Q: The target is a bacterial GIY-YIG domain-containing protein, or possibly one domain of it: MAYHIYILQSIQTGRLYIGQTANLVSRLDRHNAGSVPSTKPYRPWNLIFSKEFLTRTEAIKEENRLKKLKSKDYILKYISAKASRL

The starting design is a nanobody of 114 residues: QVQLVESGGGLVQAEGSLRLSCLVSGDFPSLSAMGWYRQAPGKQREFVARIISFDRTDYADSVRGRFTISKDNSKKTLYLQMGSLQPEDTAVYYCRLFSLWDYWGQGTQVTVSS

Structure prediction before any mutation:
């Protein structure tokens, strides 16, 4: 069982969203279908980063670290340092 | 690295049709959004069509109903089927892959004669 952290970028606004899921395909679709209230106003969303973890605990820990950054610039630096593009 | 190569442009008479292709070389990010933009002489590049995820599409009002965007992940190719072409559709058409670095193709010329 794999767990993913992911980062979405609003195509229109550049706004970022950070999340965790066991299924990237279905989760991305739910965001773009308008089924997630916090992301609905900024659709459409593009997946710009994901990283796989063996345990849910590691994924949640990393998700929380990313959410604490509170800065688009720091999040973009994290993506550049940790992994290549999708 | 990713490279985008457009093809399928050309000269066509008004009311005609063309199909543009954009071949993605390198790692193909099947979940990333892709799109088409165009630039007419003396104008800024403008949005034409975008496909998001598997099948969510968005079109500029000026092409809605006439153009269809699609993507074939197995062939690593983005398509733009253009129908009912008019002289104002004359432009260089560019393929775009939405990513952290944003990739663009070199463009393919479409010329619609009256």
């Amino acid at each position: 069982m794999a767990y993913h952290i992911y980062i979405l970028q609003s195509i229109q606004t550049g706004r970022l969203y950070i999340g965790q899921t066991a299924n990237l395909v279905s989760r991305l679709d739910r965001h773009n279908a308008g089924s997630v209230p916090s992301t609905k106003p900024y659709r459409p969303w593009n997946l710009i980063f994901s990283k796989e973890f063996l345990t849910r605990t590691e994924a949640i820990k990393e998700e929380n670290r990313l959410k604490k950054l509170k800065s688009k610039d720091y999040i973009l630096k994290y993506i550049s340092a940790k992994a290549s593009r999708l | 690295q990713v490279q985008l190569v457009e093809s399928g442009g050309g000269l066509v008479q008004a009311e005609g049709s063309l199909r543009l292709s954009c071949l993605v070389s390198g790692d193909f990010p099947s979940l990333s959004a892709m799109g088409w933009y165009r630039q007419a002489p003396g104008k800024q590049r403008e949005f034409v069509a975008r496909i998001i995820s598997f099948d969510r599409t968005d079109y500029a009002d000026s092409v809605r109903g006439r153009f269809t965007i699609s993507k074939d992940n197995s062939k690593k190719t983005l398509y733009l089927q253009m129908g009912s072409l008019q002289p104002e559709d004359t432009a260089v058409y560019y393929c775009r892959l939405f990513s952290l670095w944003d990739y663009w193709g070199q463009g393919t010329q479409v010329t619609v004669s009256s």

How does it sit on the target?

A: Every structure and binding effect here is predicted, and none is measured. Numbering runs sequentially along each chain, with no antibody scheme.

In the binder's first binding loop, CDR1, Leu31 rests against target Leu24, Val25 and Leu47, and Ala33 makes a backbone hydrogen bond to target Asn46. In CDR2, Arg56 forms a salt bridge with target Asp29, which also lies near the binder's like-charged Asp55. In CDR3, Phe98 meets target Ile11, and Leu100 meets target Ile79. Each trial is compared with the baseline, meaning the best design so far.

Q: The first trial mutates the binder's isoleucine 52 to glutamine, serine 53 to tryptophan and arginine 56 to threonine. Does that weaken or strengthen its grip?

A: It weakens the predicted grip. In the baseline, these residues touch target Pro44, Leu28 and Asp29, respectively. The variant has no reliable pose, so its contacts are unknown. Losing the salt bridge could hurt, as could forcing tryptophan into a serine's space.

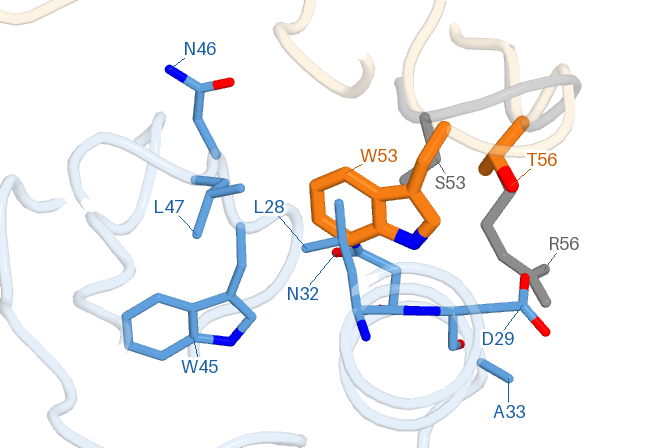
Serine 53 to tryptophan and arginine 56 to threonine, overlaid on the baseline pose near target Leu28 and Asp29, with old side chains gray, new ones orange and target residues blue. Throughout, dashed lines are the polar contacts of just the one model drawn; the text counts only contacts that most of the models share.

Q: Tighter or looser binding after aspartate 27 to asparagine and leucine 31 to methionine?

A: Looser, as modelled. Binder Asp27 has no steady contact, while Leu31 sits in the hydrophobic patch of target Leu24, Val25 and Leu47. The variant cannot be placed with confidence. Flexible methionine may fit that patch less well, but neither mutation is tested alone.

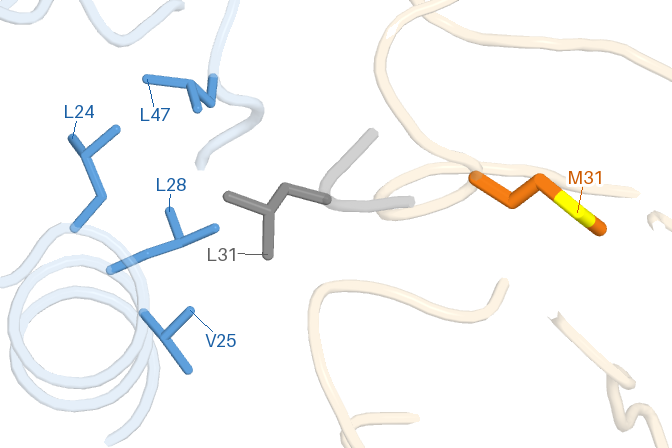
Leucine 31 to methionine, overlaid on the baseline pose beside target Leu24, Val25 and Leu47.

Q: How does a variant with leucine 31 to glycine, serine 32 to asparagine and serine 99 to asparagine compare with the baseline?

A: Its predicted affinity falls short. Both serines only graze the target around Asn46, whereas glycine removes the whole hydrophobic side chain of binder Leu31. That is a plausible cost, though no dependable pose confirms it.

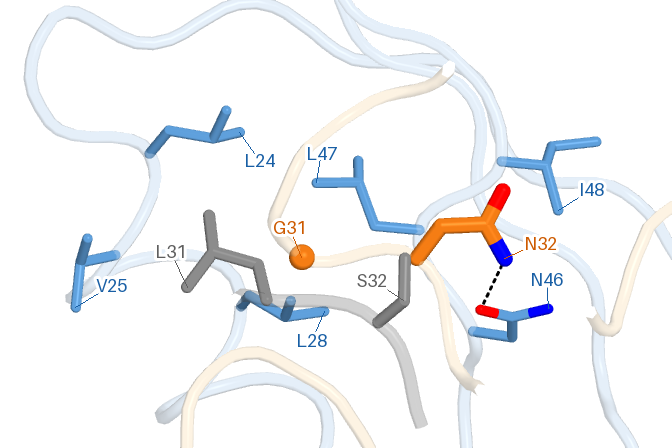
Leucine 31 to glycine and serine 32 to asparagine, near target Leu24, Asn46 and Leu47.

Q: Does the binder stick better with arginine 50 to leucine, arginine 56 to serine and phenylalanine 98 to leucine?

A: No, computed binding is worse. Binder Arg50 and Phe98 both lean on target Ile11, and Arg56 pairs with target Asp29. Shortening all three may remove several supports at once, and the new pose is uncertain.

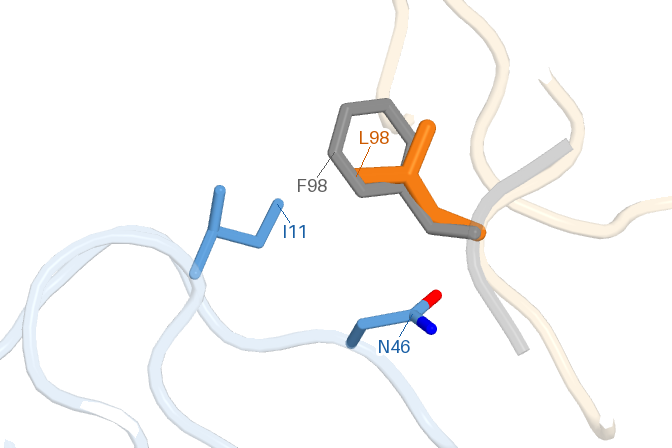
Phenylalanine 98 to leucine, overlaid on the baseline pose beside target Ile11 and Asn46.

Q: Do arginine 50 to glutamate and arginine 56 to threonine weaken or strengthen the hold?

A: They are predicted to weaken it. The arginines lie against target Ile11 and Asp29, respectively, and their replacements cannot be located reliably. Threonine cannot keep the salt bridge, and a more negative loop may be unwelcome near that aspartate.

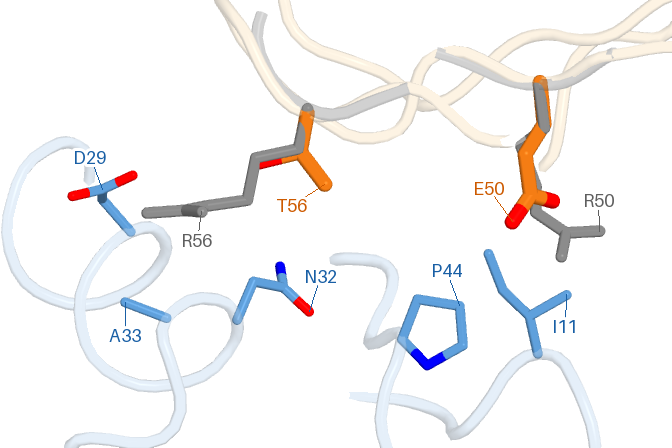
Arginine 50 to glutamate and arginine 56 to threonine, overlaid on the baseline pose near target Ile11 and Asp29.

Q: Tighter or looser with serine 53 to threonine and arginine 56 to tyrosine?

A: Looser, in the prediction. Binder Ser53 touches target Leu28, and Arg56 lies along target Asn32 and Ala33 while pairing with Asp29. No clear pose emerges, but tyrosine's ring may be a poor substitute for the positive charge.

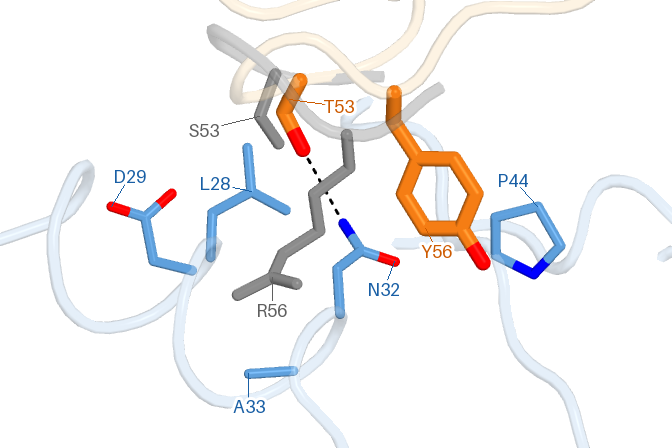
Serine 53 to threonine and arginine 56 to tyrosine, near target Leu28, Asp29 and Asn32.

Q: How does phenylalanine 98 to leucine alone compare with the baseline?

A: It falls short in modelled affinity. Binder Phe98 covers target Ile11 and makes a backbone hydrogen bond to target Asn46. With leucine, the binder finds no convincing placement, which suggests that this baseline relies on the ring's broader surface.

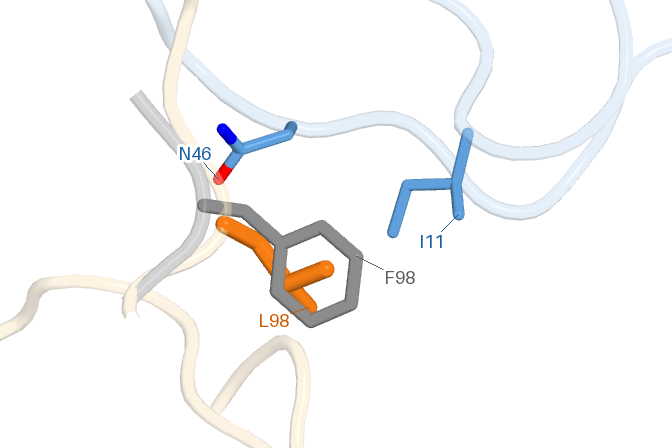
Phenylalanine 98 to leucine, superimposed on the baseline pose with target Ile11 and Asn46.

Q: Do aspartate 27 to asparagine, serine 53 to alanine and arginine 56 to histidine make it stick better?

A: No, they worsen predicted binding. Of the original residues, only Ser53 and Arg56 steadily touch the target, around its Leu28 and Asp29. Histidine is shorter than arginine and mostly neutral, so the salt bridge is probably lost, though the pose is unresolved.

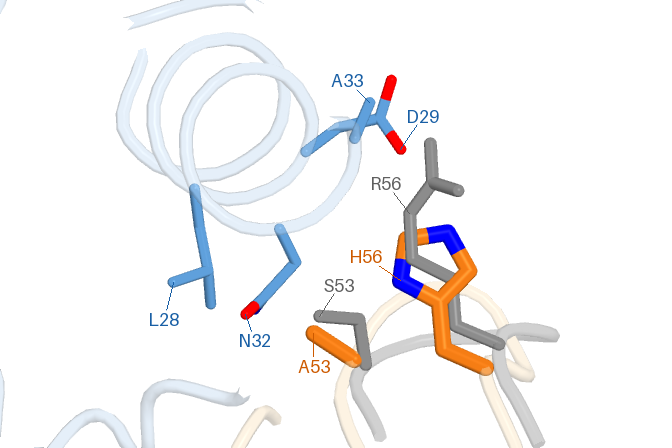
Serine 53 to alanine and arginine 56 to histidine, near target Leu28 and Asp29.

Q: Is the grip weaker or stronger with arginine 56 to tyrosine, tryptophan 101 to glutamine and tyrosine 103 to glutamine?

A: Weaker, as computed. Binder Trp101 only brushes target Ser80, and Tyr103 has no lasting contact. Losing the charge opposite target Asp29 is again a suspect, but without a trustworthy pose, a change in CDR3's shape is also possible.

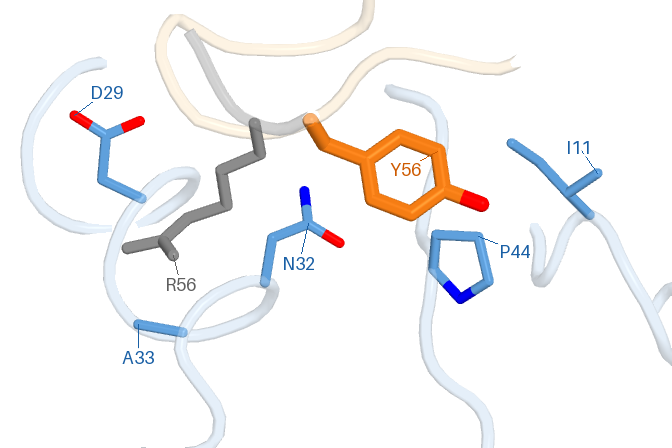
Arginine 56 to tyrosine, near target Asp29, Asn32 and Ala33.

Q: Tighter or looser after leucine 31 to valine, isoleucine 52 to phenylalanine and phenylalanine 98 to leucine?

A: Looser binding is expected. The original residues meet the target's Leu24 patch, Pro44 and Ile11, respectively, and the new contacts are undetermined. All three stay hydrophobic, so shape may be the problem, and the mutation at 98 is already unfavorable alone.

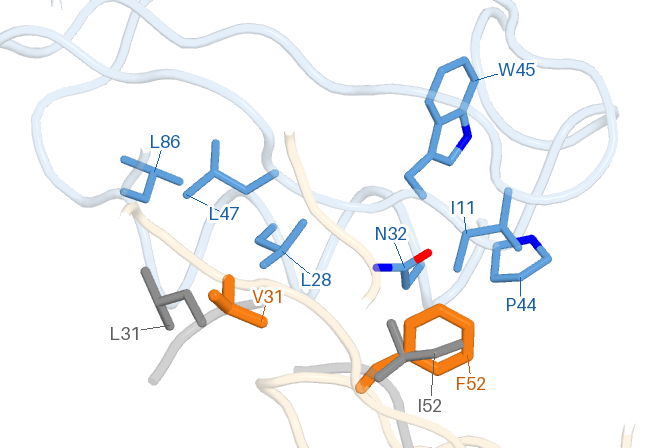
Leucine 31 to valine and isoleucine 52 to phenylalanine, overlaid on the baseline pose near target Pro44 and Leu47.

Q: Where does arginine 50 to leucine, by itself, stand against the baseline?

A: Below it in predicted affinity. Binder Arg50 rests on target Ile11, which might seem a natural partner for leucine, yet the variant has no credible pose. The position may need more reach or a polar group.

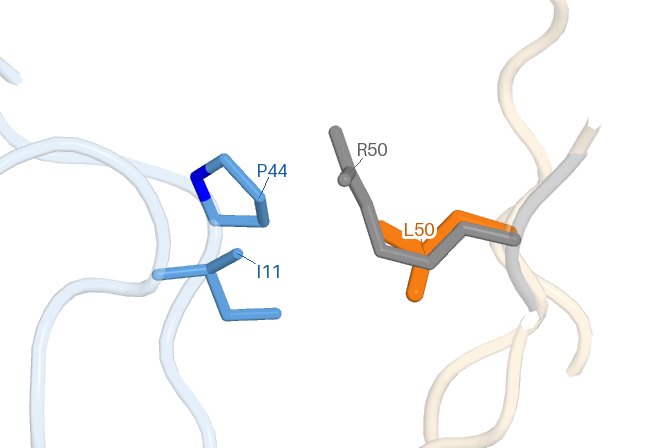
Arginine 50 to leucine, overlaid on the baseline pose beside target Ile11 and Pro44.

Q: Does it stick better with proline 29 to leucine, phenylalanine 98 to leucine and serine 99 to glycine?

A: No, modelled binding is worse. Binder Pro29 has no stable contact, Ser99 skims target Asn46, and Phe98 leans on target Ile11. The variant's placement is unclear, but apparently nothing here makes up for losing the ring. The starting design remains the baseline.

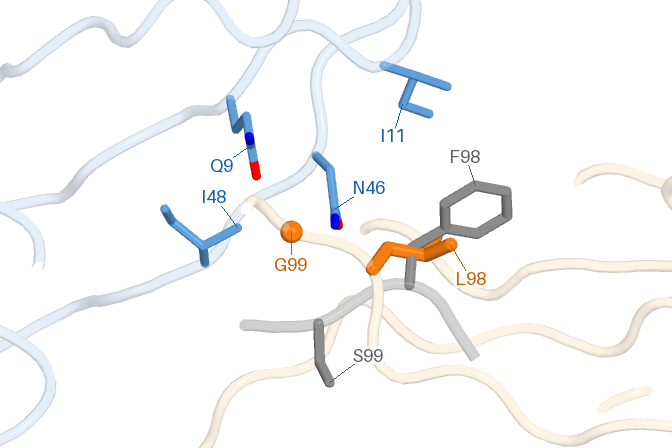
Phenylalanine 98 to leucine and serine 99 to glycine, near target Gln9, Ile11 and Asn46.

Q: Do serine 30 to aspartate and leucine 100 to isoleucine weaken or strengthen the grip?

A: They greatly strengthen the predicted grip, and both enter the baseline. Binder position 30 has no steady contact before or after, while position 100 moves from target Ile79 to Leu76.

The pose shifts too. Binder Leu31 leaves target Val25, meets Ile48 and gains a backbone hydrogen bond to Asn46. Binder Ala33 loses its bond to that asparagine but reaches target Ile11, and binder Ile52 leaves target Pro44. This reseating may explain the gain, though neither mutation can take sole credit.

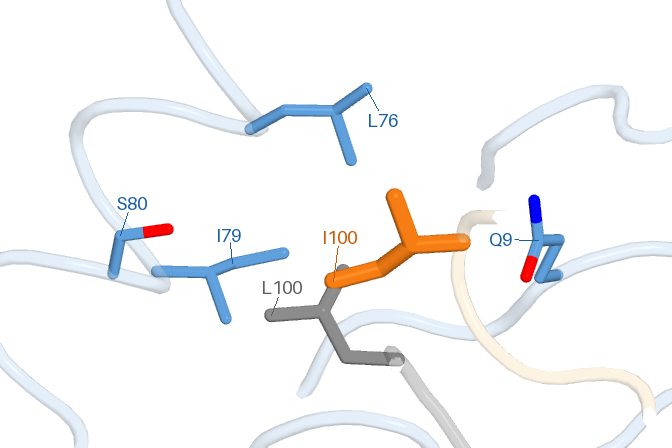
Leucine 100 to isoleucine, near target Leu76, Ile79 and Ser80.

Q: Tighter or looser after arginine 56 to tyrosine and isoleucine 100 to methionine?

A: Far looser, by prediction. In the baseline, Arg56 pairs with target Asp29 and Ile100 sits against target Leu76. The variant has no well-defined pose, perhaps because two separate anchors are disturbed together.

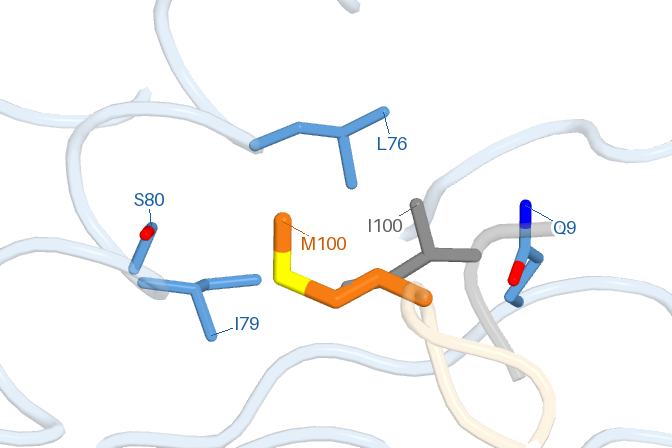
Isoleucine 100 to methionine, near target Leu76, Ile79 and Ser80.

Q: How does arginine 50 to histidine compare with the baseline?

A: It has better predicted affinity and is carried forward. In this pose, both arginine and histidine touch target Pro44. Elsewhere, binder Ile52 gains contact with target Asn46, and binder Phe98 with target Gly14. A compact, polar ring may let these neighbors settle closer. Leucine's loss at this position comes from the starting design, so the two are not directly comparable.

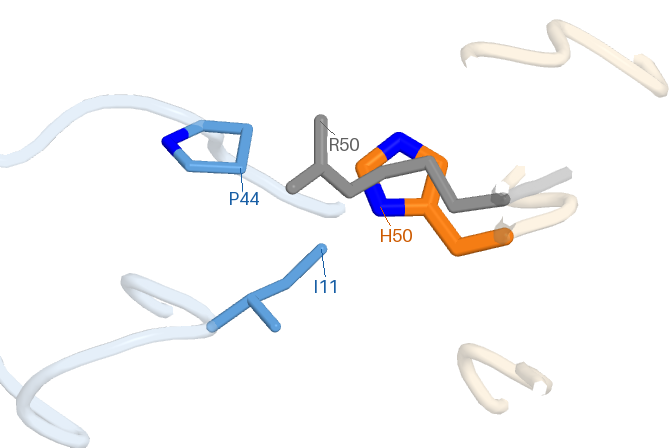
Arginine 50 to histidine, beside target Ile11 and Pro44.

Q: Do phenylalanine 28 to leucine and isoleucine 100 to threonine make it stick better?

A: No, computed binding is much worse. In the current baseline, binder Phe28 lies against target Leu86, with a hydrogen bond between their backbones. Leu28 keeps neither interaction. Binder Asp30, which by now touches target Ser84 and Leu86, loses both contacts and its backbone bond to Ser84. Binder Thr100 still reaches target Leu76 but no longer Ser80. Releasing the target's tail and putting a hydroxyl against a leucine could both contribute.

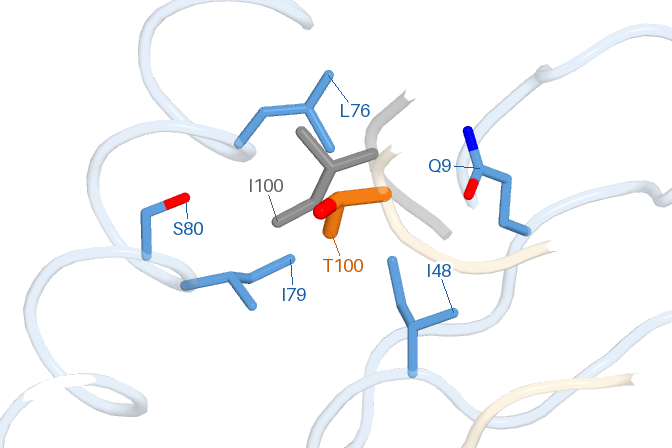
Isoleucine 100 to threonine, near target Leu76, Ile79 and Ser80.

Q: On this baseline, do proline 29 to leucine, phenylalanine 98 to leucine and serine 99 to glycine weaken or strengthen the grip?

A: They strengthen the modelled grip, and all three are kept. Binder Pro29 only grazes target Ser84 and Arg85, whereas Leu29 nestles against target Ile79 and Arg85. Binder Leu98 keeps target Gln9 and Ile11 but gives up Gly14. Binder Gly99 makes a backbone hydrogen bond to target Gln9, which serine merely brushes, and binder His50 gains target Ile11.

These same mutations are unfavorable on the starting design. The shifted pose probably puts new partners within their reach.

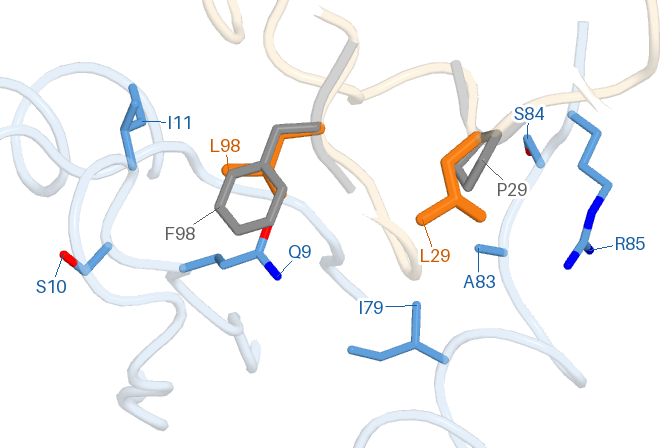
Proline 29 to leucine and phenylalanine 98 to leucine, near target Gln9, Ile11, Ile79 and Arg85.

Q: Tighter or looser after leucine 29 to isoleucine?

A: Much looser, as predicted. Isoleucine keeps target Arg85 but loses Ile79. Binder Ser53 also stops resting on target Leu47, and framework Asn73 parts from target Leu86. The two side chains are equal in size, so branching next to the backbone probably spoils the fit.

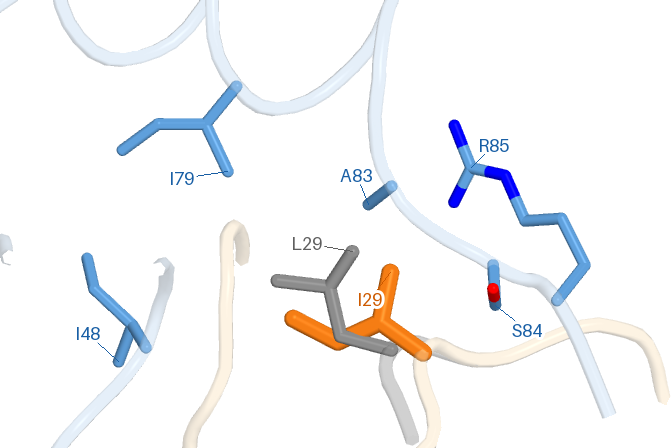
Leucine 29 to isoleucine, near target Ile79 and Arg85.

Q: Which design is best overall?

A: The one carrying Leu29, Asp30, His50, Leu98, Gly99 and Ile100. It is predicted to bind far better than the start, with a confidently modelled interface.

Its sequence is: QVQLVESGGGLVQAEGSLRLSCLVSGDFLDLSAMGWYRQAPGKQREFVAHIISFDRTDYADSVRGRFTISKDNSKKTLYLQMGSLQPEDTAVYYCRLLGIWDYWGQGTQVTVSS

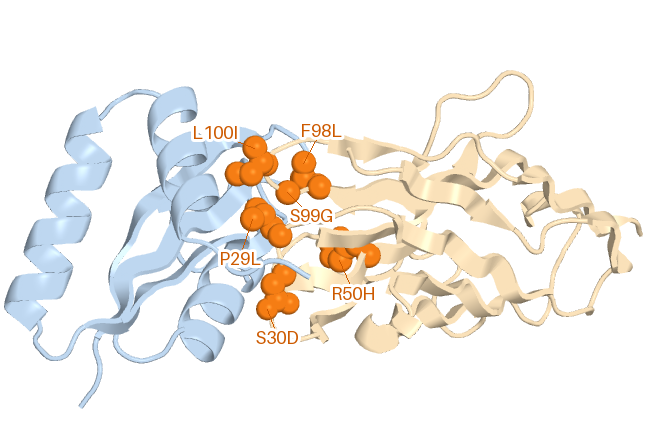
The whole final complex, with the target pale blue, the binder pale orange and side chains that differ from the start as orange spheres.

Q: What does this target want from a binder?

A: The predictions favor a CDR1 that holds the target's tail, with Phe28 and Asp30 bonding backbone to backbone with target Leu86 and Ser84. They also favor well-fitted hydrophobic side chains: binder Leu29 and Ile100 on the target helix bearing Leu76 and Ile79, Leu31 on target Leu47 and Ile48, and Phe54 on target Leu24, Val25 and Leu28. Around target Gln9 and Ile11, the favored set is compact His50, nonpolar Leu98 and tiny Gly99. Binder Ser53 adds hydrogen bonds to target Asn46 and Leu47, and Arg56 supplies a positive charge for target Asp29.

The predictions argue against isoleucine at binder position 29. Replacing Phe28, Leu31 or Arg56, or putting methionine or threonine at 100, also looks risky, though those mutations only appear alongside others. Even a conservative swap can be costly, and a mutation rejected in one pose deserves another look when the pose changes.